The antibody Fv covered a helical surface and the adjoining loop of an ANTAR domain-containing protein from Rhodococcus pyridinivorans. All structures and binding outcomes reported here are computational predictions, not experimental measurements.

Target sequence: MTESHDPTPDAWALRDRDLIATAKGIVMLRENIDADRAVQRLLELSTQRRITVQELAAEIVASTYNETV

Starting design: VH: QVQLVQSGAEVKKPGSSVKVSCKAFGGTLSNLDISWVRQAPGQGLEWMGRIILIRDKTNYAQKFQGRVTLIADKSTNTAYMELSSLRSEDTAVYYCAGLDVEDSDEVFDIWGQGTMVTVSS VL: DIQMTQSPSSLSASVGDRVTITCRASQGINIVVAWYQQKPEKAPKSLIYANNSLFSGVPSRFSGSGSGTDFTLTISSLQPEDFATYYCQQDDGTIATFGGGTKVEIK

Heavy-chain and light-chain residues carry the prefixes H: and L:, target residues carry none, and numbering is sequential along each chain. At the start, the heavy chain lay against Q48 to I51 and E55, while CDR-L2 met the helix at Q40, L43 and E44. Each round was compared with the parent sequence, the best design up to that point.

## Round 1

In this model, H:D100E/L:G93V appeared to improve binding, and both swaps were kept. In CDR-L3, L:G93 had only grazed T52, whereas valine packed against R50 and I51. Position H:100 in CDR-H3 stayed at the fringe of R50. The added nonpolar contact was the likelier cause, although the swaps were not separated.

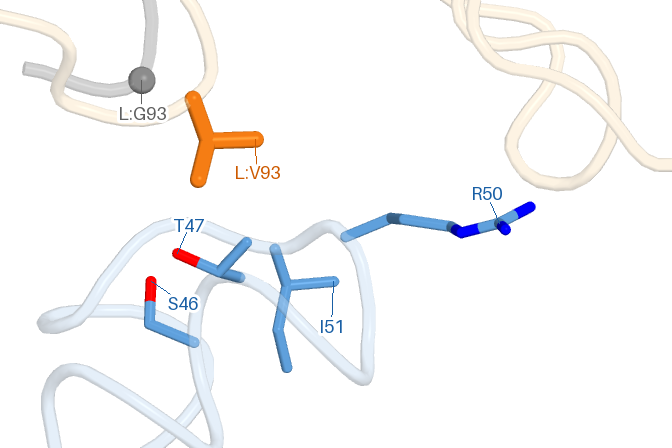
L:G93V near target S46, T47, R50 and I51, with the old binder overlaid on the new pose, the old residue gray, the new orange and target residues blue. Dashes in these pictures mark polar contacts in a single prediction; the text follows the consensus of the predictions, so the two can differ.

## Round 2

On this prediction, H:N31S/H:D33Y made little difference to binding, and the parent sequence stood. In CDR-H1, position H:31 lost its backbone hydrogen bond to R50, and H:Y33 packed on R50 without the aspartate's salt bridge. An aromatic ring against arginine may have offset those losses.

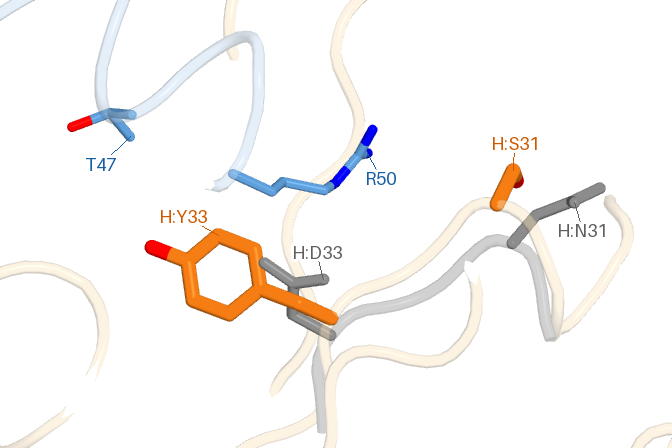
H:N31S and H:D33Y with target T47 and R50.

## Round 3

For H:I54W/H:R55T/L:A50I/L:N51D, the computed call was far worse, and the set was discarded. No reliable pose emerged. In the parent sequence, H:I54 had packed on R50, H:R55 had hydrogen-bonded to the R49 backbone, L:A50 had sat against Q40, L43 and E44, and L:N51 had lain nearby. Added bulk or the shortening of H:R55 could have disrupted these CDR-H2 and CDR-L2 contacts.

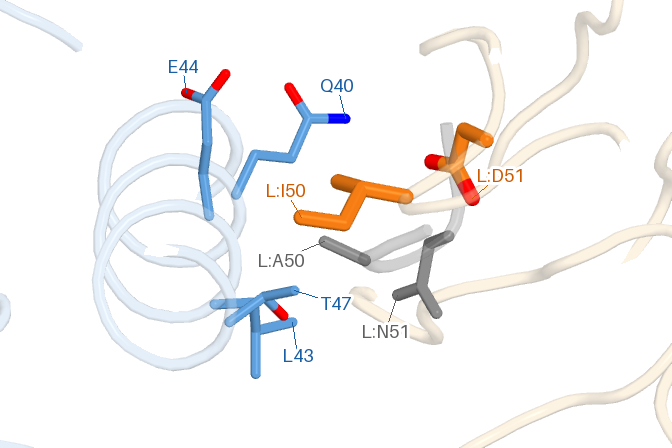
L:A50I and L:N51D with target Q40, L43, E44 and T47.

## Round 4

The prediction for H:L99M/L:S53N was, in a word, better, and the pair was carried forward. In CDR-H3, flexible methionine packed on R50, which leucine had hardly reached. L:N53 kept the serine's hydrogen bond to E44 but not that to Q40, which L:N51 now bonded. L:D91 gained a salt bridge to R50.

These gains apparently outweighed the approach of the binder's own H:R50 to that like-charged arginine, and the loss of contacts from H:N31, H:I54 and H:V101.

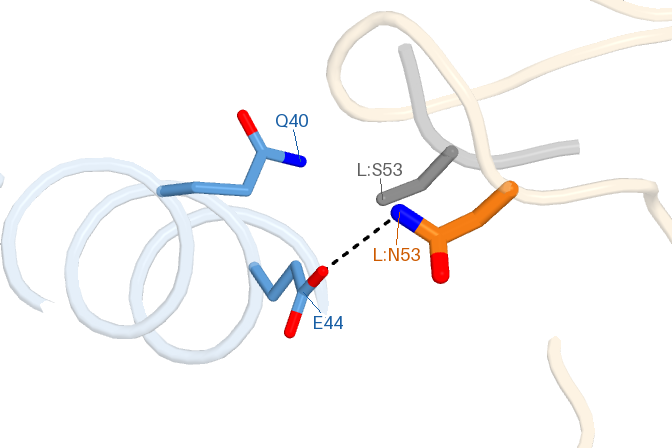
L:S53N with target Q40 and E44.

## Round 5

The model's estimate was that H:K57R/H:D109E left binding about unchanged, so neither was adopted. Arginine in CDR-H2 made the same salt bridge to E55 as lysine, and position H:109 stayed clear of the target. Both swaps conserved charge, although L:N51 lost its bond to Q40.

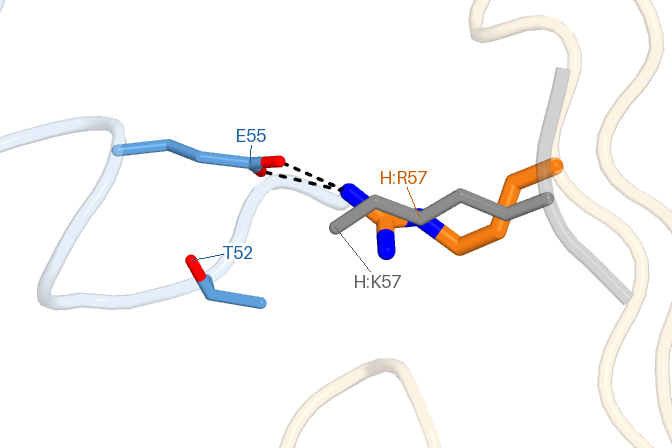
H:K57R with target T52 and E55.

## Round 6

The H:M99F/L:N53K/L:V93G/L:A96S swaps compromised predicted affinity and were rejected. Returning L:V93 to glycine removed packing on R50, I51 and T52, consistent with round 1. L:K53 lost the hydrogen bond to E44 and formed no salt bridge in its place. H:F99 still packed on R50, and position L:96 made no steady contact, so L:V93G and L:N53K were the stronger suspects.

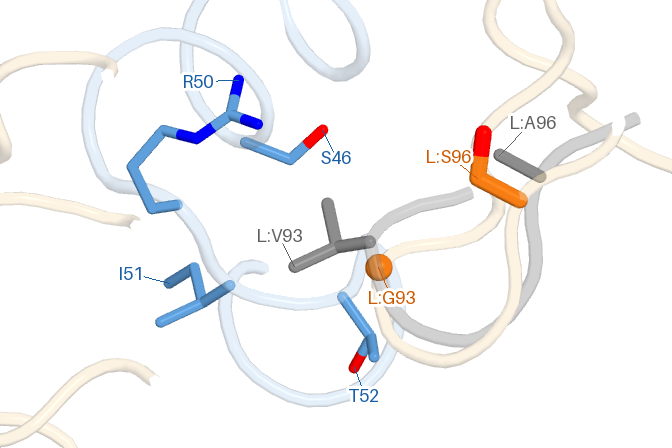
L:V93G and L:A96S with target S46, R50, I51 and T52.

## Round 7

In this model, L:Y49F/L:D92E appeared to leave the binder far worse at binding, and the pair was dropped. The framework ring at L:49 kept T47 and added Q48, while H:M99 gained packing on T47. In CDR-L3, L:E92 lost only a marginal contact with T52. These small changes did not explain the decline.

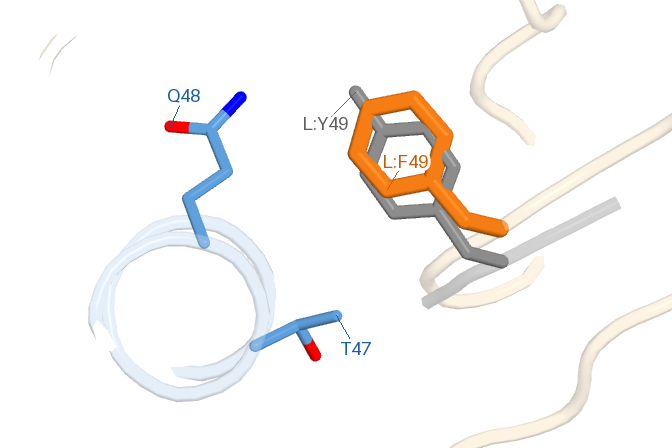
L:Y49F with target T47 and Q48.

## Round 8

On this prediction, H:V101Y/L:N30F/L:N51Q/L:D91E would make binding much weaker, and the parent sequence was retained. The complex could not be placed with confidence. Previously, H:V101 had packed on R50, L:D91 had formed a salt bridge with it, L:N51 had bonded Q40, and L:N30 had skirted V39 and L43. Every swap enlarged a side chain, so crowding was plausible.

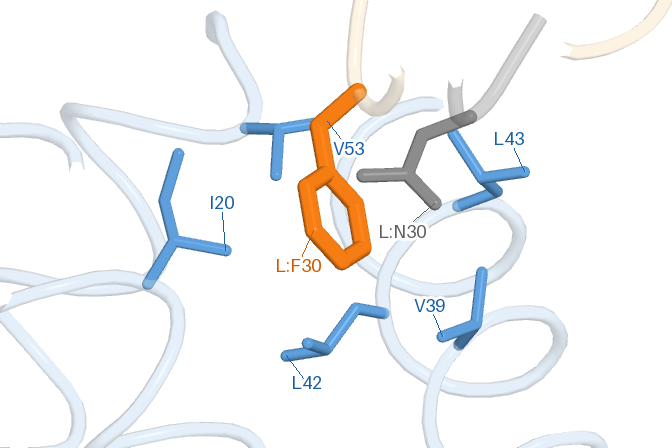
L:N30F with target I20, V39, L42, L43 and V53.

## Round 9

H:V101I/L:D91E drew a computed call of far worse and was not kept. H:I101 added R49 to its packing on R50, and L:E91 preserved the salt bridge, so the contacts gave no clear reason. As in round 8, both positions had grown, suggesting little spare room around R50 without showing which swap mattered.

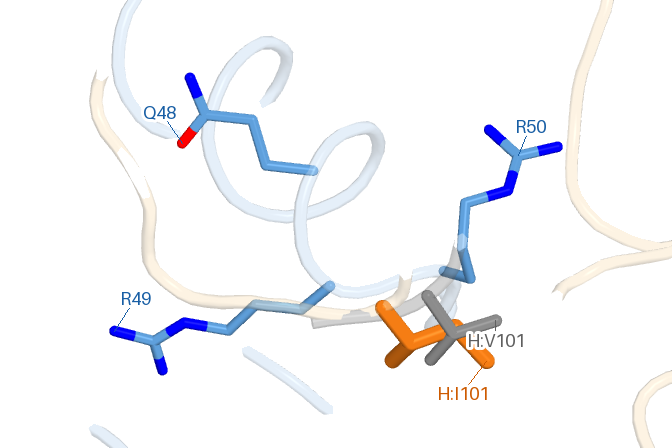
H:V101I with target Q48, R49 and R50.

## Round 10

Predicted binding for H:D105S/L:V93Y was much poorer, and both swaps were set aside. H:S105 in CDR-H3 remained marginal to Q48. L:Y93 kept the valine's contacts and also reached T47, but L:N51 lost its bond to Q40. The large ring may have shifted the light chain, though removal of the charge at H:105 could also have contributed.

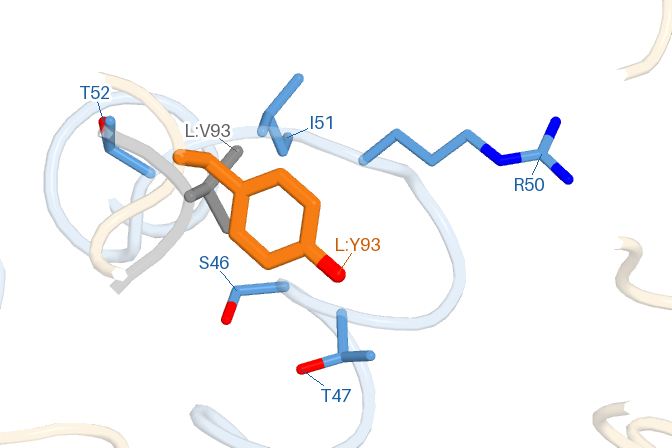
L:V93Y with target S46, T47, R50, I51 and T52.

## Round 11

The model suggested that H:K57R/L:N30D/L:V32T/L:N53I weakened binding, and the set was rejected. H:R57 held E55, and L:D30 remained peripheral. In CDR-L1, the more polar L:T32 gave up valine's packing on L43. L:I53 could not hydrogen-bond to E44, L:A50 lost its E44 packing, and L:N51 released Q40. A looser hold on the helix probably accounted for the result.

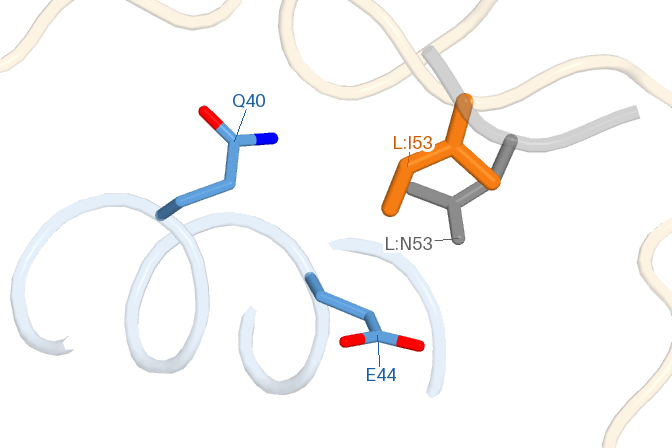
L:N53I with target Q40 and E44.

## Round 12

The H:K57R/H:D109E/L:I29D/L:V32A swaps boosted predicted affinity, and all entered the parent sequence. H:R57 retained the E55 salt bridge, while positions H:109 and L:29 had no steady contact before or after. L:A32 still packed on L43, L:A50 joined it there, and H:M99 gained T47.

Because the heavy-chain pair had been neutral in round 5, the CDR-L1 swaps were the likelier contributors. The smaller alanine may have let the helix settle closer.

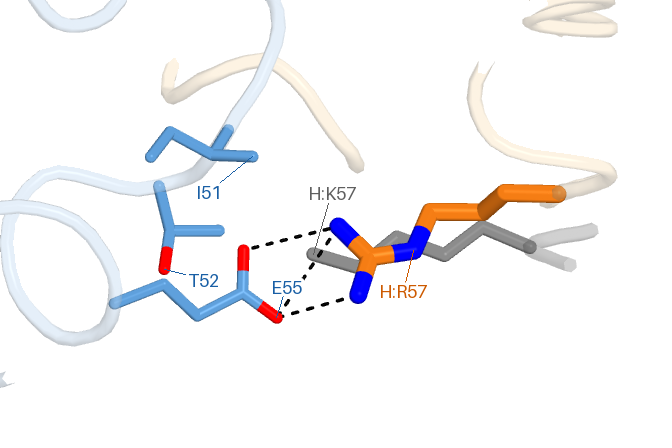
H:K57R with target I51, T52 and E55.

## Round 13

In this model, H:M99F/L:Y49F appeared to leave binding no better or worse, and the parent sequence stood. H:F99 packed on T47, Q48 and R50 but lacked the backbone hydrogen bond to R50 seen with methionine. L:F49 lost the Q48 hydrogen bond and E44 packing, and L:A50 lost L43. Broader aromatic packing may have compensated. The result also showed that L:Y49F, one of the swaps in round 7, could be tolerated in another setting.

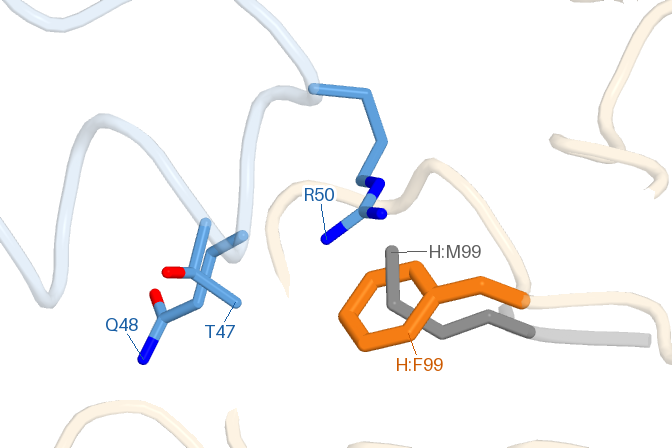
H:M99F with target T47, Q48 and R50.

## Round 14

On this prediction, H:I54R/H:R57I would weaken binding, so the pair was discarded. H:R54 replaced nonpolar packing on R50 with a nearby like charge, and H:I57 lost the E55 salt bridge. H:R55 took over E55 and moved its hydrogen bond from the R49 backbone to that of R50, while H:V101 lost R50. A new salt bridge from L:D29 to R17 apparently did not make up the deficit.

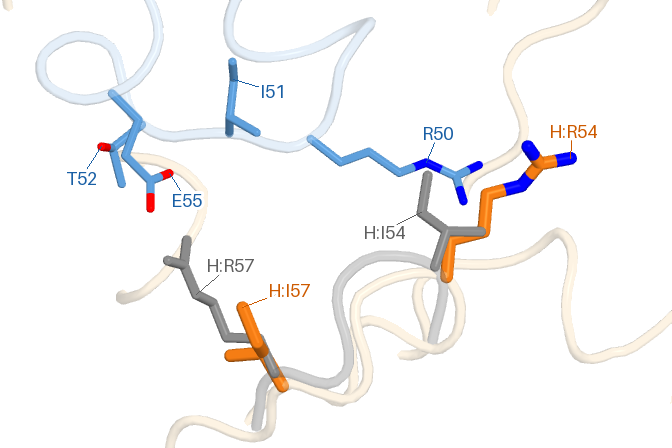
H:I54R and H:R57I with target R50, I51, T52 and E55.

## Round 15

For H:D33F/H:V101A/H:V107N/L:I31L, the computed call was far worse, and none was retained. H:F33 packed on R50 without the salt bridge, and H:A101 lost valine's contacts with Q48 and R50. Positions H:107 and L:31 stayed marginal to Q48 and L43, respectively. Since an aromatic residue at H:33 had been tolerated in round 2, the shortening of H:V101 was a plausible but unisolated cause.

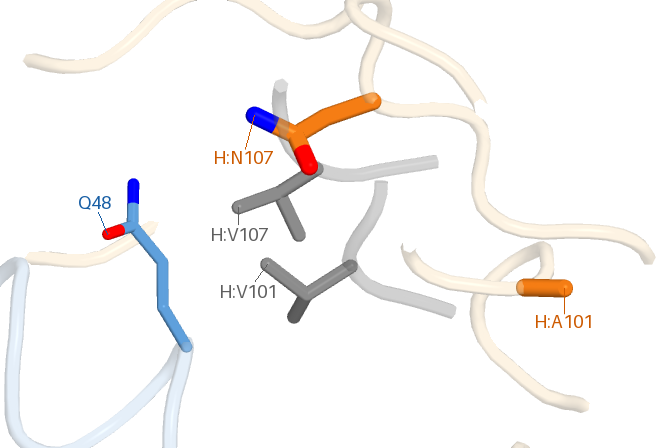
H:V101A and H:V107N near target Q48, with the old binder overlaid on the new pose.

## Round 16

The prediction for L:I31V/L:T94A was, in a word, neutral, and the parent sequence was unchanged. Before and after, position L:31 only brushed L43 and position L:94 only brushed T52. Trimming such peripheral side chains apparently cost little.

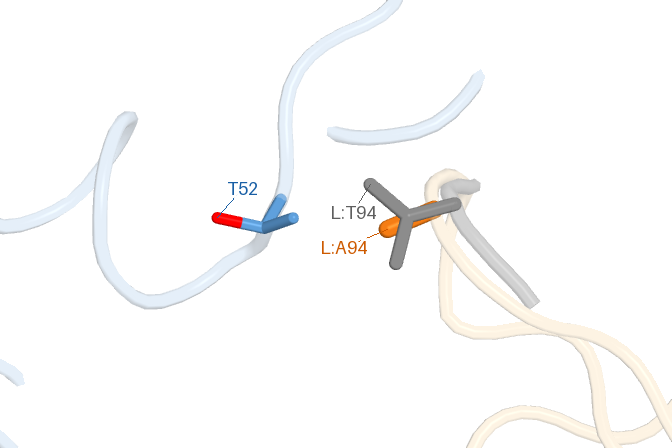
L:T94A with target T52.

## The best design and the target's preferences

The best design came from round 12 and combined H:K57R/H:L99M/H:D100E/H:D109E with L:I29D/L:V32A/L:S53N/L:G93V. It was predicted to bind far better than the starting design, with a confidently modelled interface.

Best design: VH: QVQLVQSGAEVKKPGSSVKVSCKAFGGTLSNLDISWVRQAPGQGLEWMGRIILIRDRTNYAQKFQGRVTLIADKSTNTAYMELSSLRSEDTAVYYCAGMEVEDSDEVFEIWGQGTMVTVSS VL: DIQMTQSPSSLSASVGDRVTITCRASQGDNIAVAWYQQKPEKAPKSLIYANNNLFSGVPSRFSGSGSGTDFTLTISSLQPEDFATYYCQQDDVTIATFGGGTKVEIK

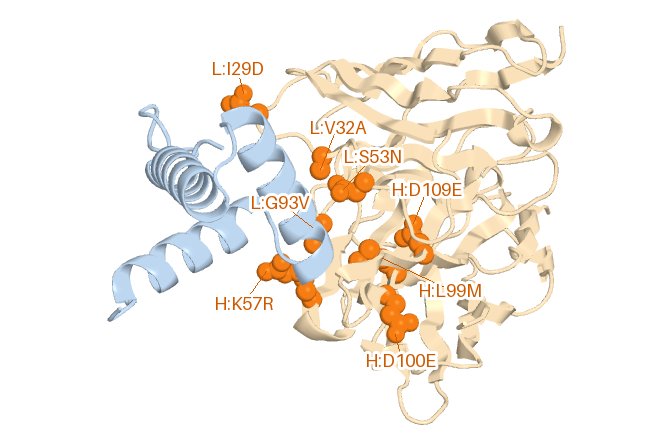
The whole complex, with the target pale blue, the binder pale orange and side chains that differ from the start as orange spheres.

The predictions favored enclosing target R50 with moderately sized nonpolar side chains at H:I54, H:M99, H:V101 and L:V93. H:D33 supplied a countercharge, although tyrosine there was tolerated, as was phenylalanine at H:99, each alongside another swap. Beside this site, the favored design used H:R55 to bond the R49 backbone and either lysine or arginine at H:57 to pair with E55.

Along the helix, the predictions favored small nonpolar residues at L:32 and L:50 against L43, an aromatic ring at L:49 against T47, and asparagines at L:51 and L:53 facing Q40 and E44.

Designs fared worse in the model when they added positive charge at H:54 while removing it at H:57, moved away from valine at H:101 or L:93, lengthened L:D91, or put lysine or isoleucine at L:53. These swaps all came in groups, so their individual costs remained uncertain. Overall, the predictions favored a close fit around R50 and L43 over added bulk.